User: These are the starting sequences.
Target, a molluscan Complex 1 LYR protein domain-containing protein, possibly just one domain of it: MNHQYSKALSLYRALIRKGHTLRLTDKDFYLKRVRKEFEKNRNLADEAQIQKCIEKGEELMKRDNIM
Binder, an antibody Fv: VH: QVQLPESGPRLVKPSETLSLTCSVSGESISSSSYYWTWIRQHPGKGLEWIGNIHYSGSTNYSPSLKTRLTISIDTSKNQFYLRLNSATAADTAVYYCARAESFFFGSYSFHIGMDVWGQGTTVTVSS VL: DIVMTQSPLSLPVTPGEPASISCRSSQSDPELRDSVTVDWYLQKPGQSPQLLIYLIDIPYSGVPDRFSGSGSGTYFTLKISRVEAEDVGVYYCMQSFPGLPTFGQGTKVEIK
Where is the site?

Advisor: It is mostly helical, taking in target residues from M1 to H20 and from V34 to G57, with R42, L44 and A45 in a loop. Numbering runs sequentially along each chain, not by an antibody scheme. All structures here, and all verdicts on binding, are computed rather than measured.

The starting Fv is the first parent sequence, the best design so far. It has no reliable placement on the target, so what its residues touch is unknown.

User: The first trial is heavy-chain F105W + heavy-chain G106R in CDR-H3, with light-chain L55R in CDR-L2. Is that a gain or a loss for binding?

Advisor: A predicted loss, so the parent sequence stays. The substitutions add bulk and two positive charges, but the variant has no dependable pose to show which is responsible.

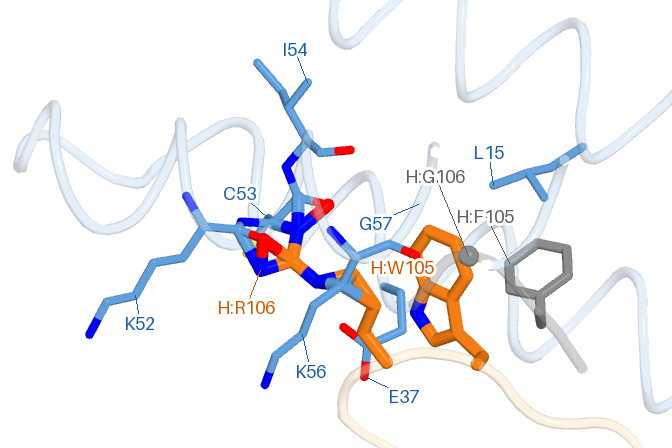
Heavy-chain F105W + G106R near target C53, I54 and K56, with the old binder laid onto the new pose, old side chains gray, new ones orange and target residues blue. The close-ups each come from a single predicted structure, whose polar contacts are dashed; the text goes by what most predictions agree on, which may be fewer bonds.

User: With heavy-chain Y108F in CDR-H3 + light-chain L32I in CDR-L1, would the complex be more or less stable?

Advisor: About equally stable, by prediction. Removing a hydroxyl and moving a side-chain branch are conservative changes, and the placement remains uncertain.

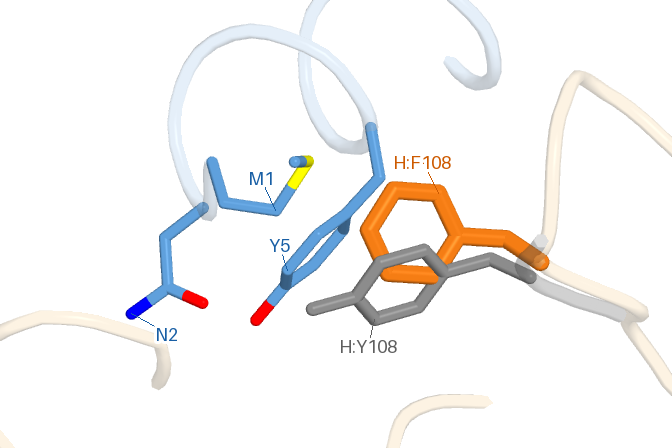
Heavy-chain Y108F with target M1, N2 and Y5.

User: True or false: heavy-chain Y108D + light-chain T37I in CDR-L1 + light-chain Y54M in the framework changes binding very little.

Advisor: True, as modelled. Two aromatic rings go and a negative charge arrives, yet the Fv still finds no definite position.

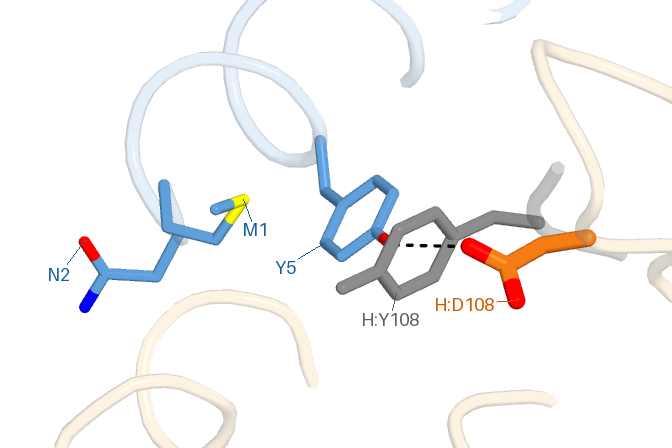
Heavy-chain Y108D beside target M1, N2 and Y5.

User: Would heavy-chain F103L in CDR-H3 + light-chain L55W count as affinity maturation?

Advisor: No, predicted affinity stays flat. One hydrophobic side chain shrinks and another grows, with no trustworthy contacts to interpret.

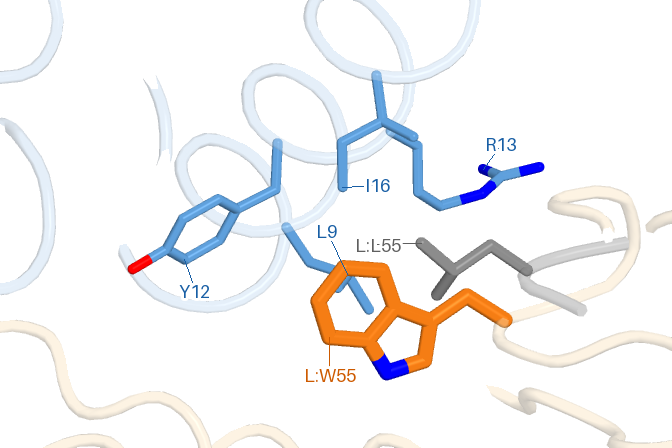
Light-chain L55W with target L9, Y12, R13 and I16.

User: Is heavy-chain S32K in CDR-H1 + heavy-chain Y108M a gain or a loss?

Advisor: Seemingly a wash in the predictions. Adding a lysine and trading a ring for a flexible side chain leave the pose unresolved.

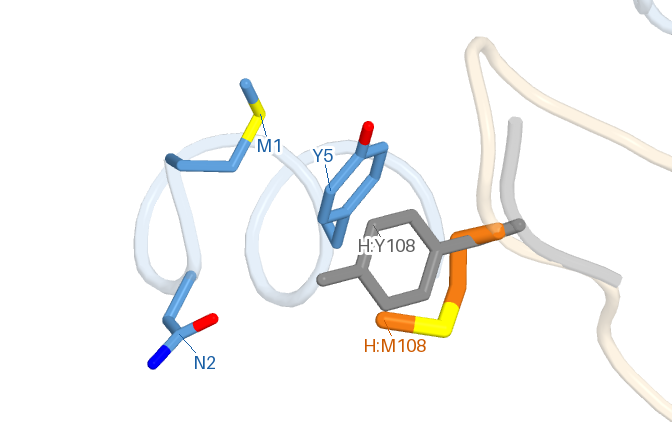
Heavy-chain Y108M near target M1, N2 and Y5.

User: If heavy-chain Y108A + light-chain E31H in CDR-L1 + light-chain Y54W went in, would the complex be more or less stable?

Advisor: Its computed stability is about the same, again without a reliable pose. Tolerating alanine may only mean that there is no settled interface to damage.

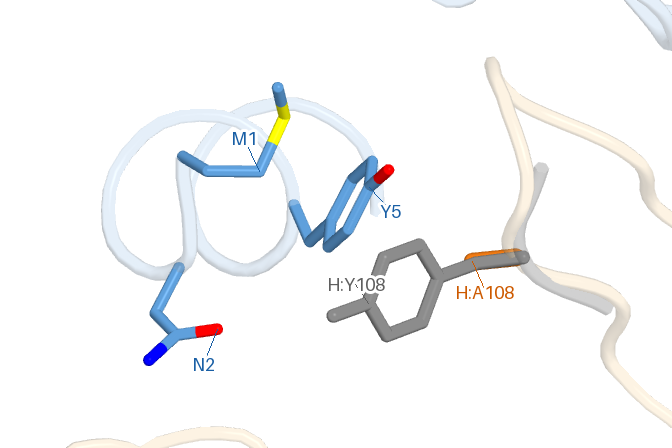
Heavy-chain Y108A with target M1, N2 and Y5.

User: True or false: heavy-chain G106H + heavy-chain I112T, both in CDR-H3, + light-chain Y54M makes little difference to binding.

Advisor: True, by prediction, so the parent sequence is unchanged. This variant does have a definable pose. Heavy-chain H106 rests against target Y5, and its backbone hydrogen-bonds to that of target R42, while the other two new residues make no lasting contact. Those contacts do not explain the level result.

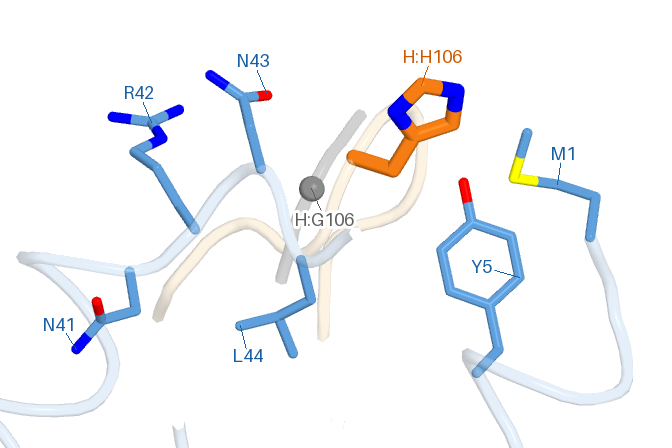
Heavy-chain G106H among target Y5, N41, R42 and L44.

User: Would heavy-chain F104L + heavy-chain F110Y in CDR-H3, + light-chain D57M in CDR-L2, mature affinity?

Advisor: No, it erodes predicted affinity and is not kept. Losing a ring, adding a hydroxyl or removing a negative charge could each matter, and no credible pose separates them.

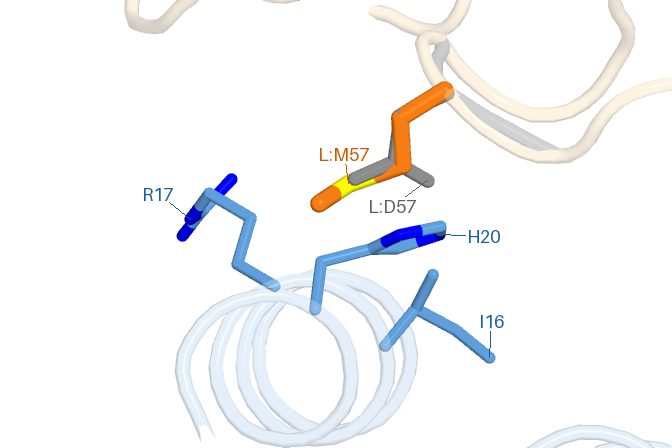
Light-chain D57M with target I16, R17 and H20, the old binder laid onto the new pose.

User: Does heavy-chain Y108F + light-chain S35G in CDR-L1 gain or lose binding?

Advisor: Neither, the predictions suggest. Glycine allows a loop more freedom, but the Fv remains without a clear placement.

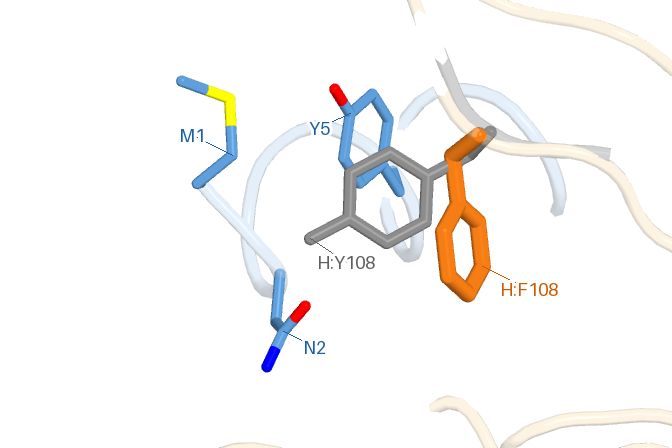
Heavy-chain Y108F beside target M1, N2 and Y5.

User: Would heavy-chain S33R in CDR-H1 + heavy-chain Y108N make the complex more or less stable?

Advisor: It is modelled as about equally stable. These polar replacements yield no dependable pose either.

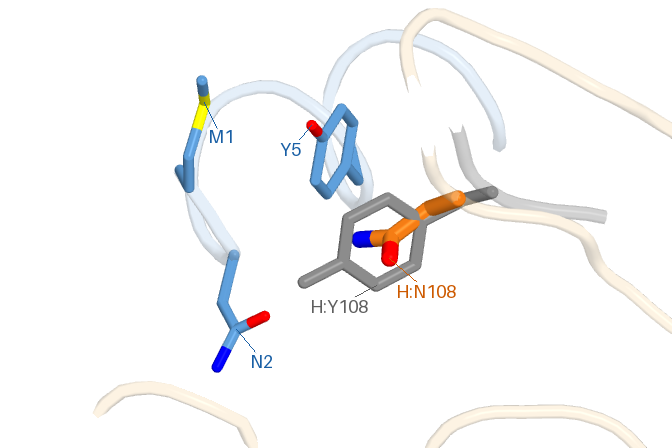
Heavy-chain Y108N with target M1, N2 and Y5.

User: True or false: heavy-chain Y108F + light-chain P98Q in CDR-L3 changes binding very little.

Advisor: False. Predicted binding improves, and this becomes the parent sequence. Heavy-chain F108 lies against target M1, Q4 and Y5, while light-chain Q98 packs against target Y5 and forms a hydrogen bond to it that involves backbone.

Replacing proline frees a backbone NH and relaxes the loop, which may help both residues gather around the start of the target's first helix. Heavy-chain Y108F makes no difference with its earlier partners, which points to the glutamine or the pairing, though neither substitution is tested alone.

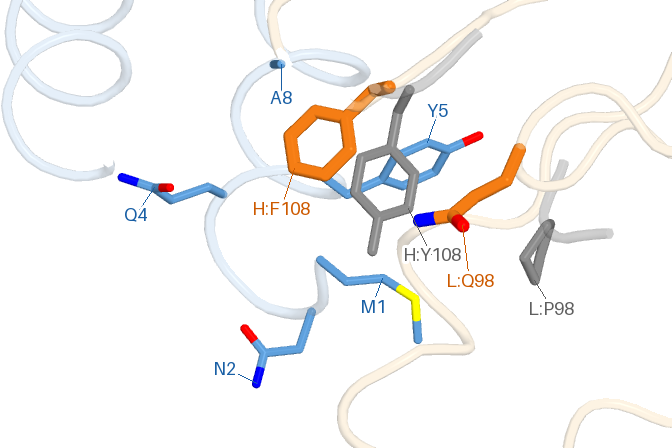
Heavy-chain Y108F + light-chain P98Q with target M1, Q4, Y5 and A8.

User: In this parent sequence, light-chain S35 touches target Y5 and light-chain T37 touches target L9. Would light-chain S35G + light-chain T37L mature affinity?

Advisor: No, computed affinity holds level, and the pair is not kept. The glycine loses target Y5, while the leucine keeps target L9. Heavy-chain F103 and light-chain L32 also reach target L9, and light-chain D34 forms a salt bridge with target R13.

However, the hydrogen bond from light-chain Q98 disappears, as do contacts with target N2 and Q4. The gains and losses plausibly cancel.

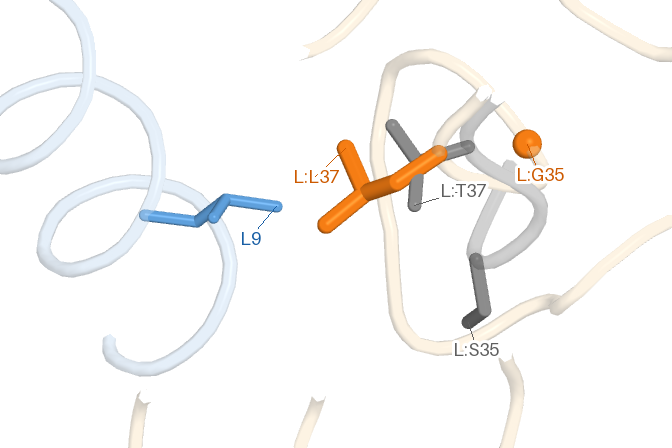
Light-chain S35G + T37L near target L9, with the old binder laid onto the new pose.

User: Heavy-chain F103 sits against target Y12 and F38, and heavy-chain F110 against target Y5, A8 and L9. Is heavy-chain F103T + heavy-chain F110Y a gain or a loss?

Advisor: Seemingly neither, by prediction, so the parent sequence stands. The threonine keeps only target Y12 and the tyrosine only target L9. Heavy-chain F105 also lets go of target N41, C53 and I54. Thinner packing would normally be a cost, so the contacts do not account for this outcome.

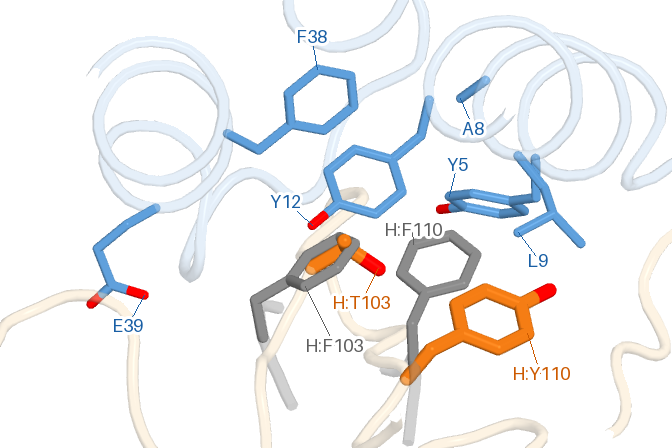
Heavy-chain F103T + F110Y with target Y5, L9, Y12 and F38.

User: In CDR-H3, heavy-chain E101 hydrogen-bonds to target Y12, and both packs and forms a salt bridge with target R35. Heavy-chain I112 touches target Y12, and light-chain S35 touches target Y5. With heavy-chain E101H + heavy-chain I112N + light-chain S35G, is the complex more or less stable?

Advisor: More stable, as modelled, and all three substitutions enter the parent sequence. The histidine packs against target R35 and hydrogen-bonds to it, the asparagine has no persistent contact, and the glycine only grazes target Y5 and L9.

The pose shifts, bringing heavy-chain F103 onto target Y5, A8 and L9, while heavy-chain F105 leaves target F38, N41 and C53. A better overall fit may outweigh the lost salt bridge, but no single substitution can take the credit.

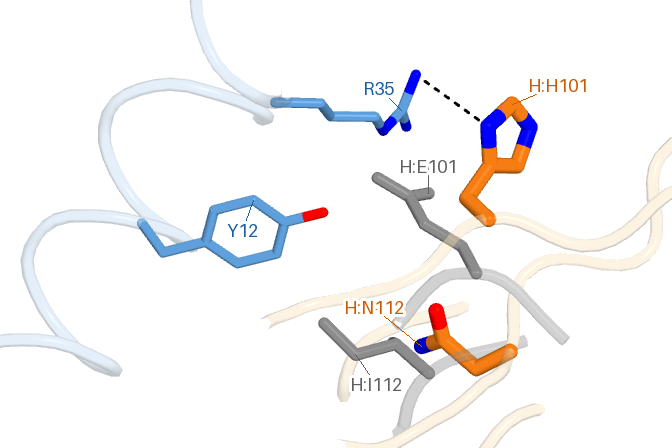
Heavy-chain E101H + I112N with target Y12 and R35.

User: Neither heavy-chain H54 in CDR-H2 nor light-chain V36 in CDR-L1 has a steady hold on the target. True or false: heavy-chain H54Y + light-chain V36K changes binding very little.

Advisor: False. Predicted binding improves greatly, making this the parent sequence. The tyrosine packs against target R42, whereas the lysine just brushes target L9.

The pose moves again. Heavy-chain S32 now touches target E39, heavy-chain Y55 hydrogen-bonds to it, and heavy-chain S102 gains a backbone hydrogen bond with target R35. Heavy-chain H101 loses its hydrogen bond to that arginine, and heavy-chain F103 leaves target Y5 and A8.

A tyrosine ring offers a broad face for an arginine to lie on, and may help draw the heavy-chain loops onto this polar patch. The lysine could still contribute through the shift, since the two are not tested apart.

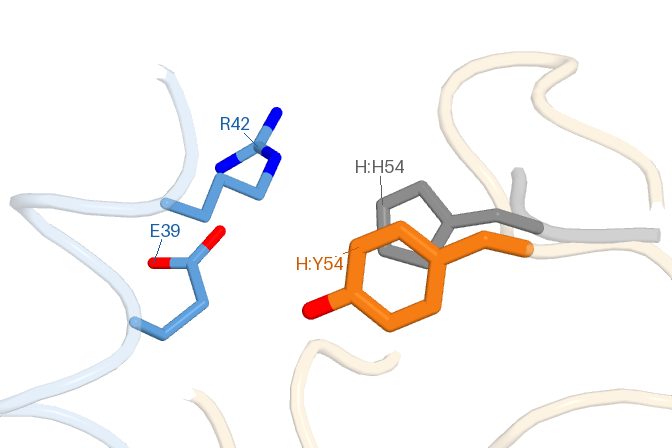
Heavy-chain H54Y with target E39 and R42, the old binder laid onto the new pose.

User: Light-chain L32 touches target N2, and light-chain T37 touches target L9. Would light-chain L32I + light-chain T37L be affinity-maturing?

Advisor: No, expected affinity is flat, and the parent sequence stays. The isoleucine loses target N2, while the leucine spans target L9 and Y12. Light-chain D34 gains a backbone hydrogen bond with target S6, but heavy-chain Y55 loses its bond to target E39. This looks like another even exchange.

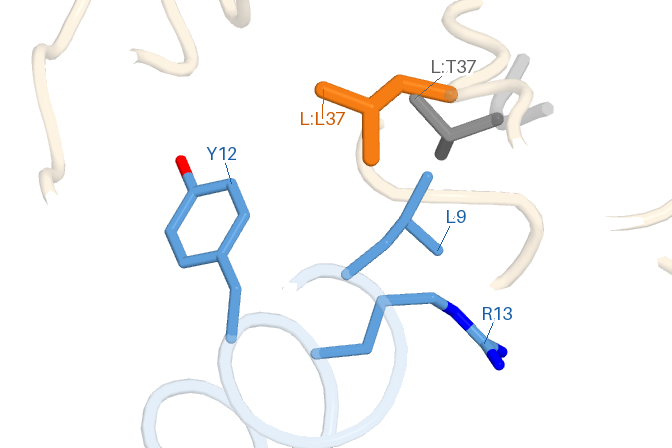
Light-chain T37L with target L9, Y12 and R13.

User: Heavy-chain S32 touches target E39, heavy-chain S102 has its backbone hydrogen bond with target R35, and heavy-chain F104 packs against target E39 and R42. Is heavy-chain S32H + heavy-chain S102W + heavy-chain F104Y a gain or a loss?

Advisor: A large predicted loss, so it is dropped. The histidine scarcely reaches target E39, the tryptophan makes no stable contact, and the tyrosine keeps only target R42. Heavy-chain Y55 loses its bond to target E39, and heavy-chain F103 comes away from target L15 and V34.

New contacts from heavy-chain F105 to target N41 and I50, and a backbone bond between heavy-chain G106 and target N41, do not compensate. Rings in place of two serines may crowd a close-fitting patch, though the blame cannot be divided among the three changes.

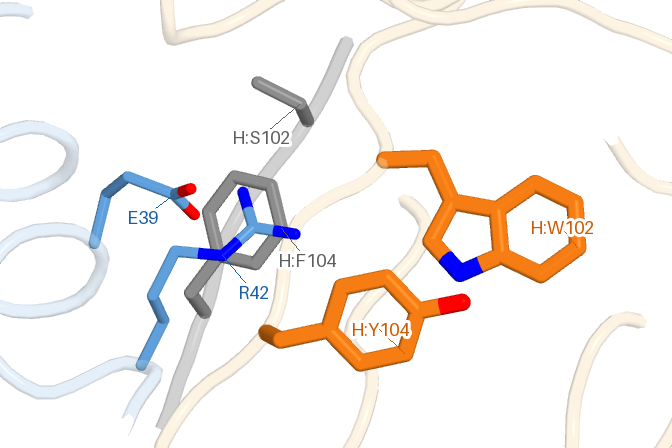
Heavy-chain F104Y + S102W near target E39 and R42, with the old binder laid onto the new pose.

User: Which design comes out best overall?

Advisor: The one carrying heavy-chain H54Y + E101H + Y108F + I112N and light-chain S35G + V36K + P98Q. It is predicted to bind far better than the start, with a confidently modelled interface.

Its sequence is: VH: QVQLPESGPRLVKPSETLSLTCSVSGESISSSSYYWTWIRQHPGKGLEWIGNIYYSGSTNYSPSLKTRLTISIDTSKNQFYLRLNSATAADTAVYYCARAHSFFFGSFSFHNGMDVWGQGTTVTVSS VL: DIVMTQSPLSLPVTPGEPASISCRSSQSDPELRDGKTVDWYLQKPGQSPQLLIYLIDIPYSGVPDRFSGSGSGTYFTLKISRVEAEDVGVYYCMQSFQGLPTFGQGTKVEIK

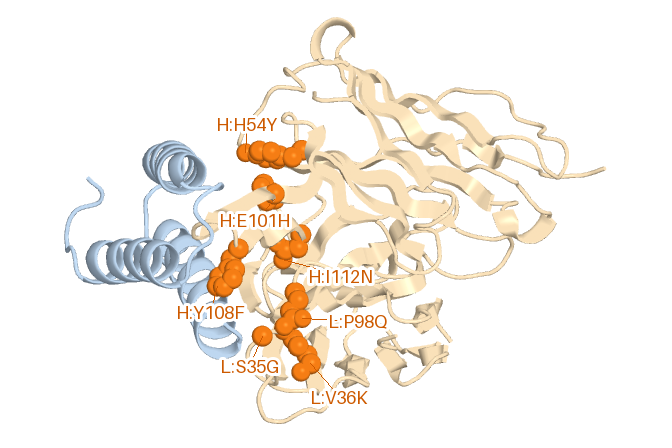
The whole final complex, target pale blue and binder pale orange, with side chains that differ from the start as orange spheres.

User: What does this target want from a binder?

Advisor: The predictions favor an aromatic CDR-H3 against the target's hydrophobic helical faces. Heavy-chain F103 covers target Y12, L15, I16, V34, R35 and F38, and heavy-chain F105 reaches target A8, L11, Y12, F38, C53 and I54. Heavy-chain F108 and F110 lie along the target's first helix, sharing target Y5 with light-chain Q98. Not every ring is shown to be essential, since heavy-chain F103T + F110Y is tolerated in an earlier pose.

Around target R35, E39 and R42, they favor rings at heavy-chain 54, 55, 101 and 104, with small serines at heavy-chain 32 and 102. Heavy-chain S107 pairs its backbone with target R42 and L44, and in the final pose heavy-chain N112 hydrogen-bonds to target Y12.

In CDR-L2, hydrophobic light-chain L55 and I58 meet target I16, while acidic light-chain D57 forms salt bridges with target R13 and R17.

The changes to avoid are bulk at those two serines and, more tentatively, arginine at light-chain 55 or loss of the acid at light-chain 57, both beside target arginines. Each caution comes from a combined substitution, so it is an inference about predicted binding.